Substitutions in a minibinder against the endoribonuclease YbeY

An aspartate stands out at this site, a charged side chain with aromatic and aliphatic neighbours. It belongs to the target, endoribonuclease YbeY from an unclassified Ferrovum, whose sequence here may cover just one domain.

Target: MTQYSLTLHFQSASRTTEQPTRSQFQRWARKALLNSCDITLRLVDRREGTELNTLYRHKNYPTNVLTFELGKSHDGKIIGDIVICCPVVKEEAKQQKKKLHDHYAHLLVHGVLHLQGFDHQNNKQAKEMETLEINILNSLHIPDPYQTEHE

Starting binder, 80 residues: MKEVVFSDYMIRRIISVGFPEASPEQREEVARRLLKYLDENKNPELSYDEAREVLKSVLPDYGFTDEELDELLKIKVTGA

Backbone model:
Amino acid sequence: MTQYSLTLHFQSASRTTEQPTRSQFQRWARKALLNSCDITLRLVDRREGTELNTLYRHKNYPTNVLTFELGKSHDGKIIGDIVICCPVVKEEAKQQKKKLHDHYAHLLVHGVLHLQGFDHQNNKQAKEMETLEINILNSLHIPDPYQTEHE
Amino acid sequence: MKEVVFSDYMIRRIISVGFPEASPEQREEVARRLLKYLDENKNPELSYDEAREVLKSVLPDYGFTDEELDELLKIKVTGA
């Protein structure tokens, strides 16, 4: 039975309160592994979040999560970065009436799947990725983040 | 059009993908050359053509084809 390895480099550059711990992020990311991964997770506030989204996506606003696909090592270990803009996540959780930790977990799992090559550019890809996200989050006892969209 | 951001993310990708079997000493030298370029050329947004020339200039010893350089220079960045 193959067990995938995770290396998680955790950087908190955010002053936003109620951030999950490194151990919580690690637990969530491990559940999303379909490959061994080397991930740098950085938590930021709106200024850095906007700067990165402007520079790399040409959007002049912070987004909740950015993923940087940086490649694969020779032995197939996936290398990437995930940047989470904490104040955006907090605002979204309030607006969507989700538990804050549940929303962080969803976005982290979403990012880890993106680094592993999952995408949502068409309906088939979106359904495949959403189904996988739902199953992973269910194993973490987190409710379906898409439930209102499917009912 | 400036489609490449020559940043710490790009350096990490070049080392990870372009030099997976290099010794620690070789990776450190490659990193040193790329970081020197970055320090001397603050905020370098480059076209692919410009970025290829930078890599050929900084890393001439490694014989990358233009196609290989283009692959190294692609960072897919996805927002939610």

All structures and outcomes here are computed predictions, and no binding was measured.

That aspartate is target D81. The binder's first helix lies against it and target Y56, F68 and L70, while the binder's C-terminal strand and tail pair with target V65, T67 and E69. Each design modifies the best so far, the incumbent, and its substitutions carry forward only if it takes over.

1. I75Y and A80M change binder loop residues that rest on target F68 and L70 and pair with the target V65 backbone, respectively. The predicted effect is that binding gets much weaker. The binder can no longer be placed reliably. Either larger side chain might crowd the strand pairing, but their effects cannot be separated.

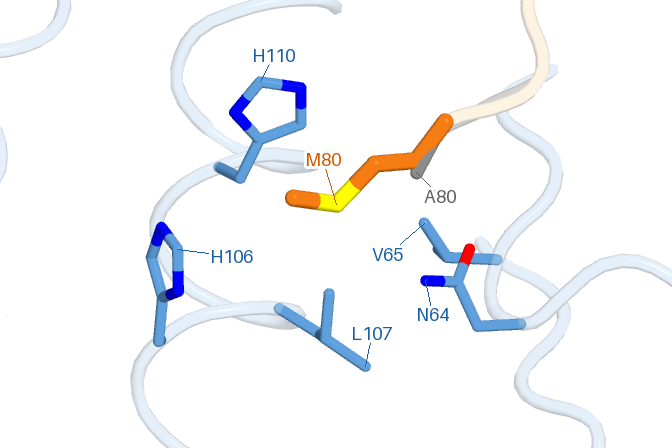
Binder A80M beside target N64, V65, L107 and H110, with the old side chain gray, the new one orange and target residues blue. In every panel, a dashed line is a polar contact in that particular model; the text counts only contacts that most of the models share.

2. R12P replaces a first-helix arginine that forms a salt bridge with target D81, hydrogen bonds to T40 and leans on L70. On this target, it is a probable large impairment. No dependable complex emerges. Proline removes the charge and lacks the backbone NH that a helix uses, so both contacts and fold may suffer.

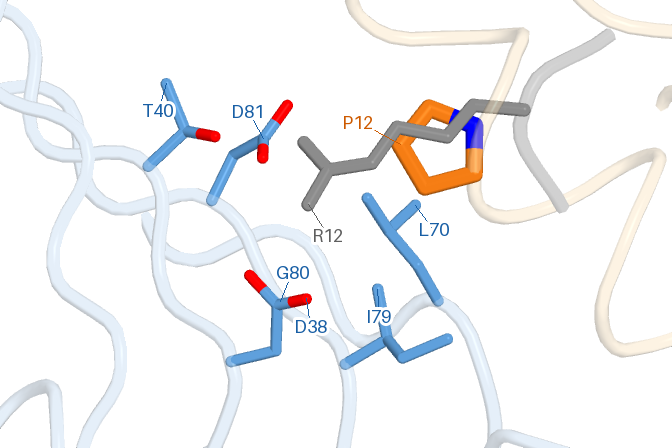
Binder R12P with target D38, T40, L70 and D81.

3. R13I alters a first-helix residue lying against target L70, and I75F a loop residue touching target F68 and L70. Where both are made, predicted affinity falls steeply. The binding mode becomes uncertain. Both aromatics tried at binder position 75 accompany large losses, which suggests limited room, although neither is tested alone.

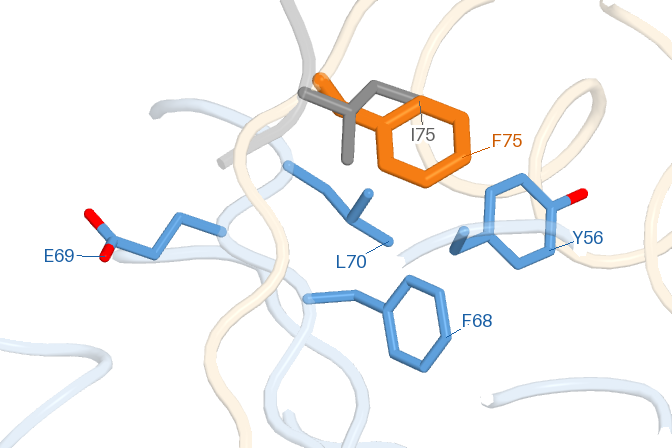
Binder I75F with target Y56, F68, E69 and L70.

4. V77F changes the binder strand's valine, which sits among target Y56, R57 and F68. Binding is expected to get much weaker. No trustworthy placement remains. Valine's branched side chain suits a strand, and a phenyl ring may be too large to fit here while the backbones stay paired.

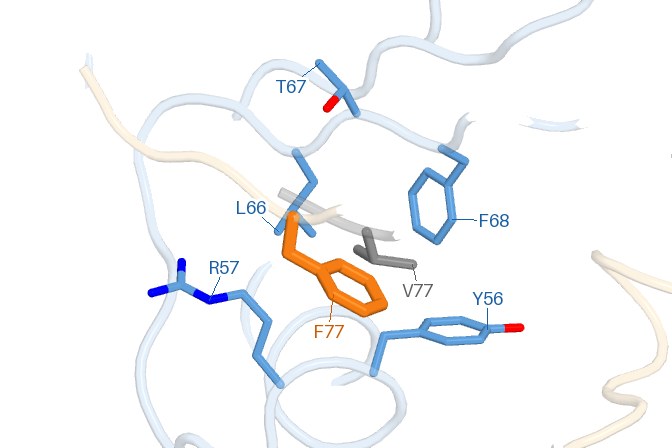
Binder V77F with target Y56, R57 and F68.

5. Y9F removes the hydroxyl from a first-helix tyrosine touching target Y56, F68, L70 and D81. The prediction is a large improvement, and this becomes the incumbent. Binder F9 keeps target Y56, F68 and D81 and exchanges L70 for L52 and V83. Without a hydroxyl to desolvate, the ring plausibly settles better into this mostly hydrophobic pocket. Binder R12 also gains a hydrogen bond to the target D38 backbone, and binder S16 meets target I79.

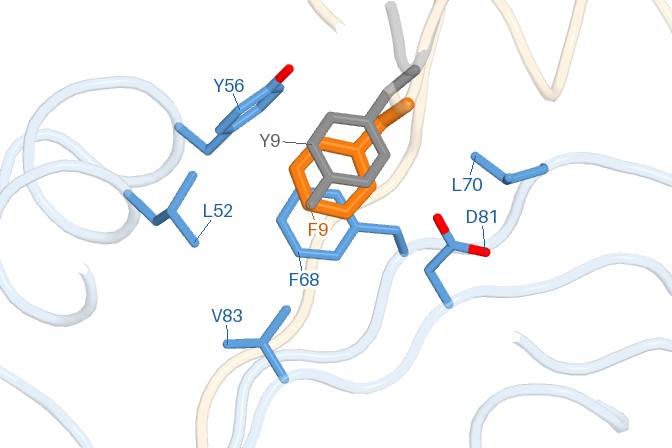
Binder Y9F with target L52, Y56, F68, D81 and V83.

6. F9H replaces the ring now seated among target L52, Y56, F68, D81 and V83, while R27Q changes a second-helix residue that grazes target H74. With these substitutions, modelled affinity drops sharply. Binder H9 hydrogen bonds to target D81 but otherwise keeps only F68. Binder Q27 has no lasting contact, and binder V17 leaves target G71. The new hydrogen bond may not repay the lost hydrophobic burial, though R27Q could contribute.

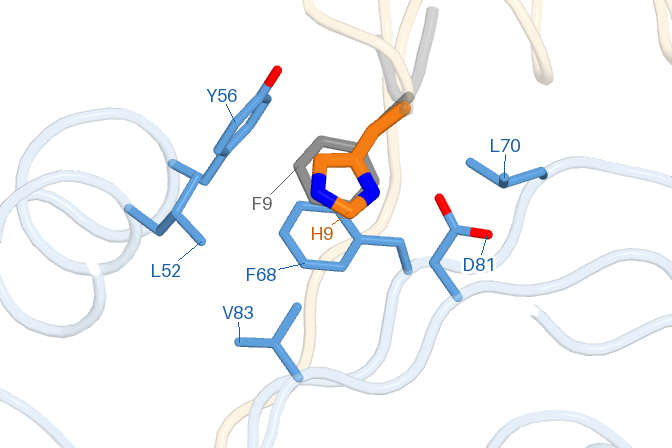
Binder F9H with target L52, Y56, F68, D81 and V83.

7. V5P changes a binder loop residue resting against target L55 and Y56. The expected effect is that binding gets much weaker. Proline keeps both neighbours, so the local contacts do not explain the loss. Farther along, binder R13 loses its hydrogen bond to the target L70 backbone, and binder S16 and V17 part from target I79 and G71. A stiffer loop may shift the helix that follows it.

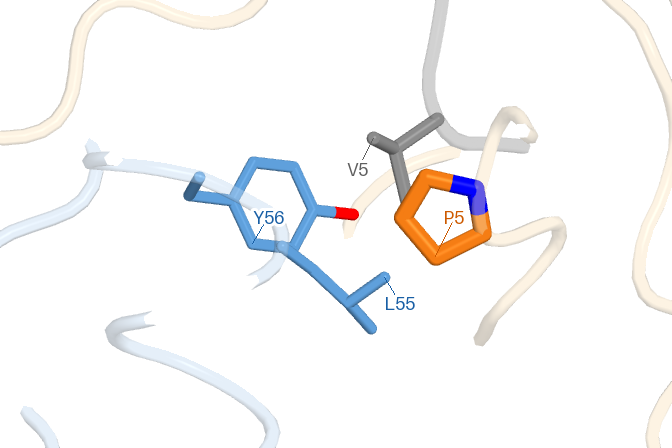
Binder V5P with target L55 and Y56.

8. R12F replaces the arginine that now forms salt bridges with target D38 and D81, bonds to the D38 backbone and touches L70. Against YbeY, that is a probable severe impairment. The complex has no well-defined arrangement. Phenylalanine fits a helix better than proline does, yet both fare badly, which points to the lost charge and hydrogen bonds as a shared cause.

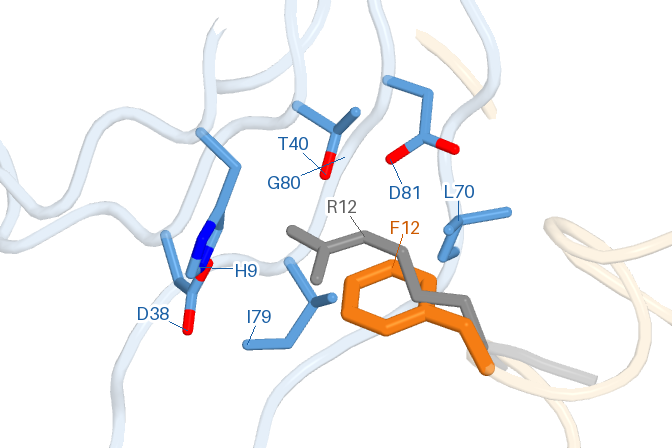
Binder R12F laid onto the earlier design's pose, with target D38, T40, L70 and D81.

9. R13E reverses the charge of a residue that contacts target L70 and bonds to its backbone, and P20E changes a loop proline that brushes target H74. Where the two are combined, computed affinity plunges. No reliable docking is found. Glutamate cannot donate arginine's hydrogen bonds, and added negative charge may be unwelcome near the target's acidic residues, but neither substitution is isolated.

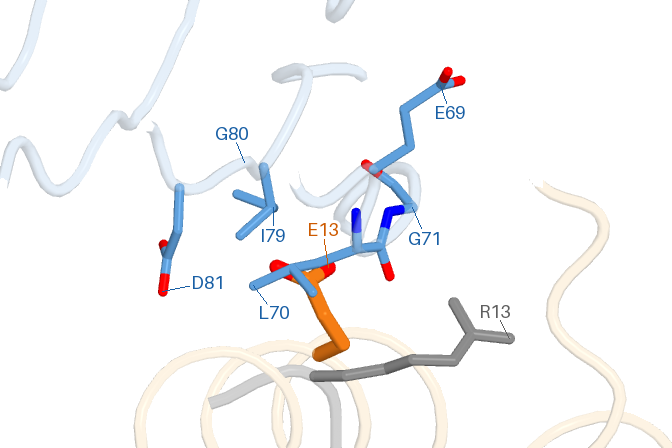
Binder R13E laid onto the earlier design's pose, with target E69, L70 and D81.

10. V5P and F9Y change the valine beside target L55 and Y56 and the phenylalanine among target L52, Y56, F68, D81 and V83. Binding is predicted to get much weaker. Both new residues keep those neighbours, and binder S16, E21 and I75 gain contacts with target L70, H74 and Y56, respectively. However, binder R12 loses its salt bridge and hydrogen bond to target D38, and binder R13 its hydrogen bond to target L70. Those losses may outweigh the gains, and each substitution is also unfavorable separately.

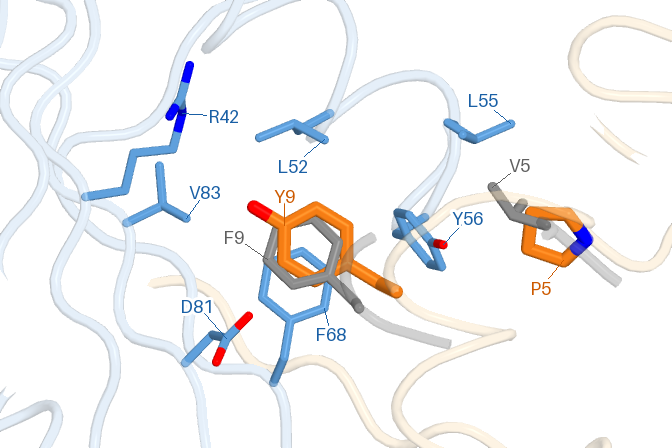
Binder F9Y and V5P with target L52, L55, Y56, F68 and D81.

11. E45R changes a loop glutamate lying on target L55, and V77A trims the strand valine that meets target Y56, R57 and F68. For the pair, the call is a probable large impairment. The binder's position is left unresolved. Alanine may underfill the space that phenylalanine seemed to overfill, though the charge reversal could also matter.

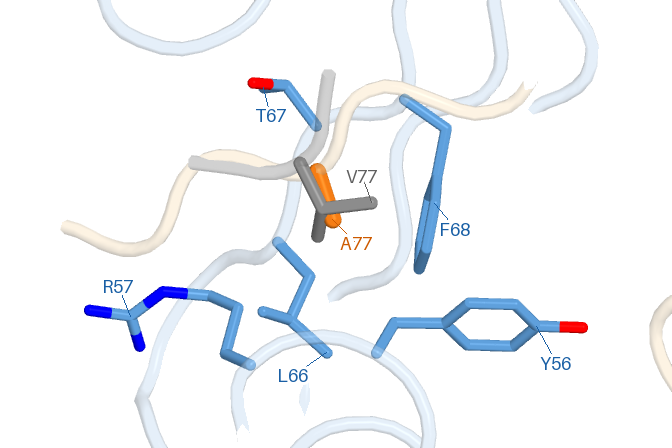
Binder V77A with target Y56, R57 and F68.

12. F9L replaces the ring in the target pocket around Y56 and F68, and G79S changes a strand glycine that skims target R57, V65 and L66. With both in place, predicted affinity slips. Binder L9 retains target Y56, F68 and D81 but misses L52 and V83, while binder S79 meets target R57 and T63. Binder R12 loses its bond to the target D38 backbone. Leucine probably fills the pocket less fully, and the serine's share is unknown.

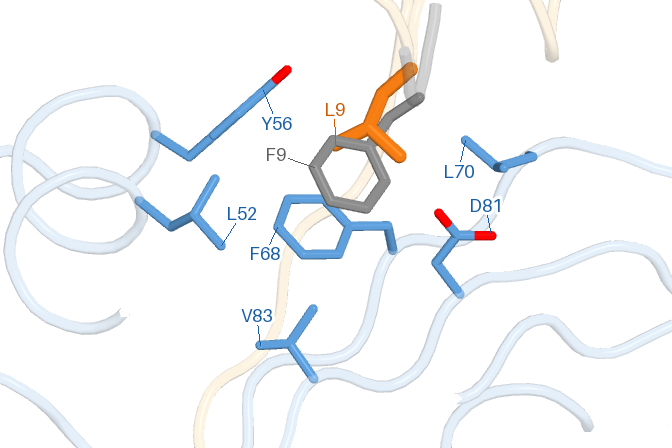
Binder F9L with target L52, Y56, F68, D81 and V83.

13. M1L changes the binder's first residue, which has no stable target contact, and F9V shortens the side chain that reaches target L52 and V83. The predicted effect is that binding gets weaker. Binder L1 stays unengaged, and V9 touches only target F68 and L70. Binder R12 loses target D38 and L70, although binder E21 gains target H74. An underfilled pocket may unsettle the nearby arginine.

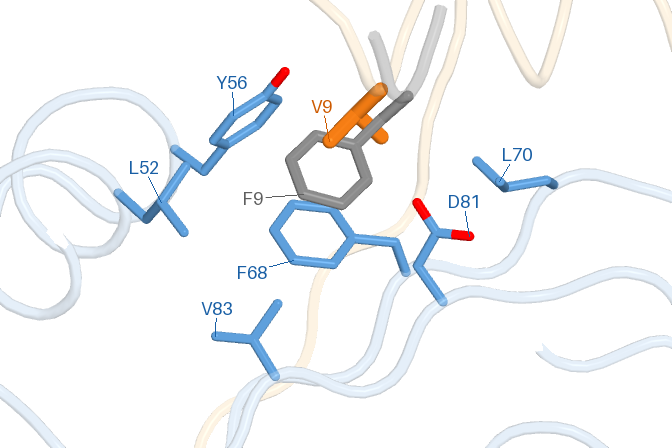
Binder F9V with target L52, F68, L70 and V83.

14. F9N puts an amide where the ring meets target L52, Y56, F68, D81 and V83, and E45R replaces the glutamate against target L55. On the target, this is a probable large impairment. Binder R45 still reaches target L55, but binder N9 makes only glancing contact with the pocket. As with histidine, polarity seems to cost more here than a smaller hydrophobic group does, though all these comparisons involve a second substitution.

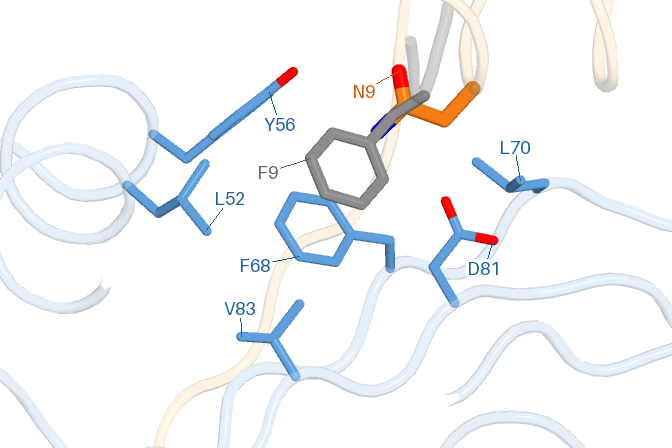
Binder F9N with target Y56, F68, L70 and D81.

15. E45S shortens the same loop glutamate beside target L55. Where it is made, the binder's modelled affinity declines. Serine scarcely reaches that leucine, and binder V17 loses target G71. Since leucine offers no charge to pair with, glutamate's methylene groups probably supply the useful contact, as arginine's could in the previous design.

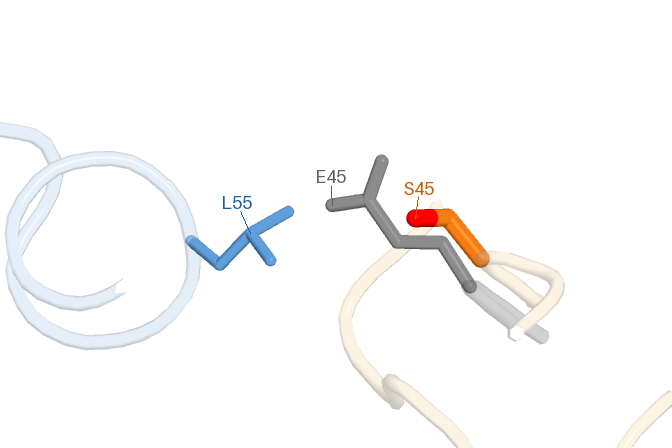
Binder E45S with target L55.

16. P20S replaces the loop proline at the edge of target H74, and A80R extends the terminal alanine whose backbone pairs with target V65. Binding is expected to get stronger, and both substitutions enter the incumbent. Binder S20 lies against target S73 and H74 and hydrogen bonds to the H74 backbone, with binder E21 also meeting that histidine. Binder R80 keeps the pairing and stretches across target N64, V65, L107 and H110. A more adaptable loop, a larger terminal contact or both could explain the gain.

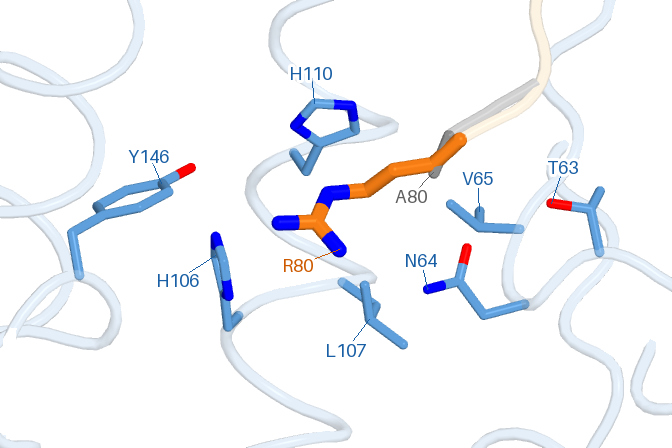
Binder A80R with target N64, V65, L107 and H110.

17. D8K changes a first-helix residue with no persistent target contact, and R80H replaces the arginine spanning target N64, V65, L107 and H110. Together they are a probable improvement, and both are kept. Binder H80 preserves the backbone pairing, nestles among target V65, T67, H110 and H114, and hydrogen bonds to T67 and H110. Binder R12 adds a bond to the target G80 backbone. Histidine's compact polar ring plausibly suits this corner. Binder K8 remains unengaged, but could help through charge or helix effects.

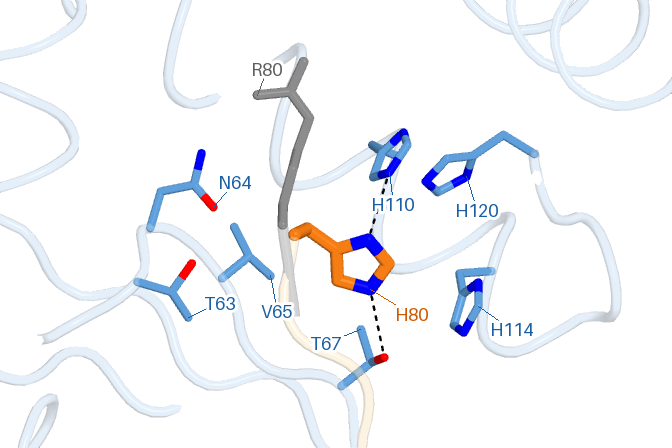
Binder R80H with target V65, T67, H110 and H114.

Design 17 is the best overall. It carries D8K, Y9F, P20S and A80H, has a confidently modelled interface, and is predicted to bind far better than the start.

Final binder: MKEVVFSKFMIRRIISVGFSEASPEQREEVARRLLKYLDENKNPELSYDEAREVLKSVLPDYGFTDEELDELLKIKVTGH

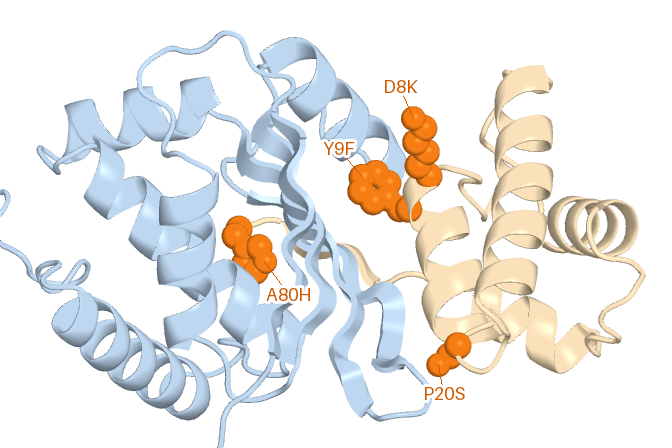
The whole final complex, with the target pale blue, the binder pale orange and side chains that differ from the start as orange spheres.

For this target, the predictions favor a helix that combines a hydrophobic anchor with arginines. Binder position 9 does best with phenylalanine, reaching target L52 and V83 alongside Y56 and F68. Binder R12 complements target D38 and D81, and, on less direct evidence, binder R13 is worth keeping against target L70. The predictions also favor backbone pairing with target V65, T67 and E69, with a compact valine at binder position 77 and probably isoleucine at 75.

At the edges, the predictions favor binder V5 and a side chain with glutamate's reach at 45, both against target L55. Serine at binder position 20 and histidine at 80 offer hydrogen bonds to target H74 and H110, respectively, though each arrives with another substitution. On the binder, the predictions argue against proline at 5 or 12, polar or smaller residues at 9, loss of the arginine at 12, and aromatic bulk at 77 and possibly 75.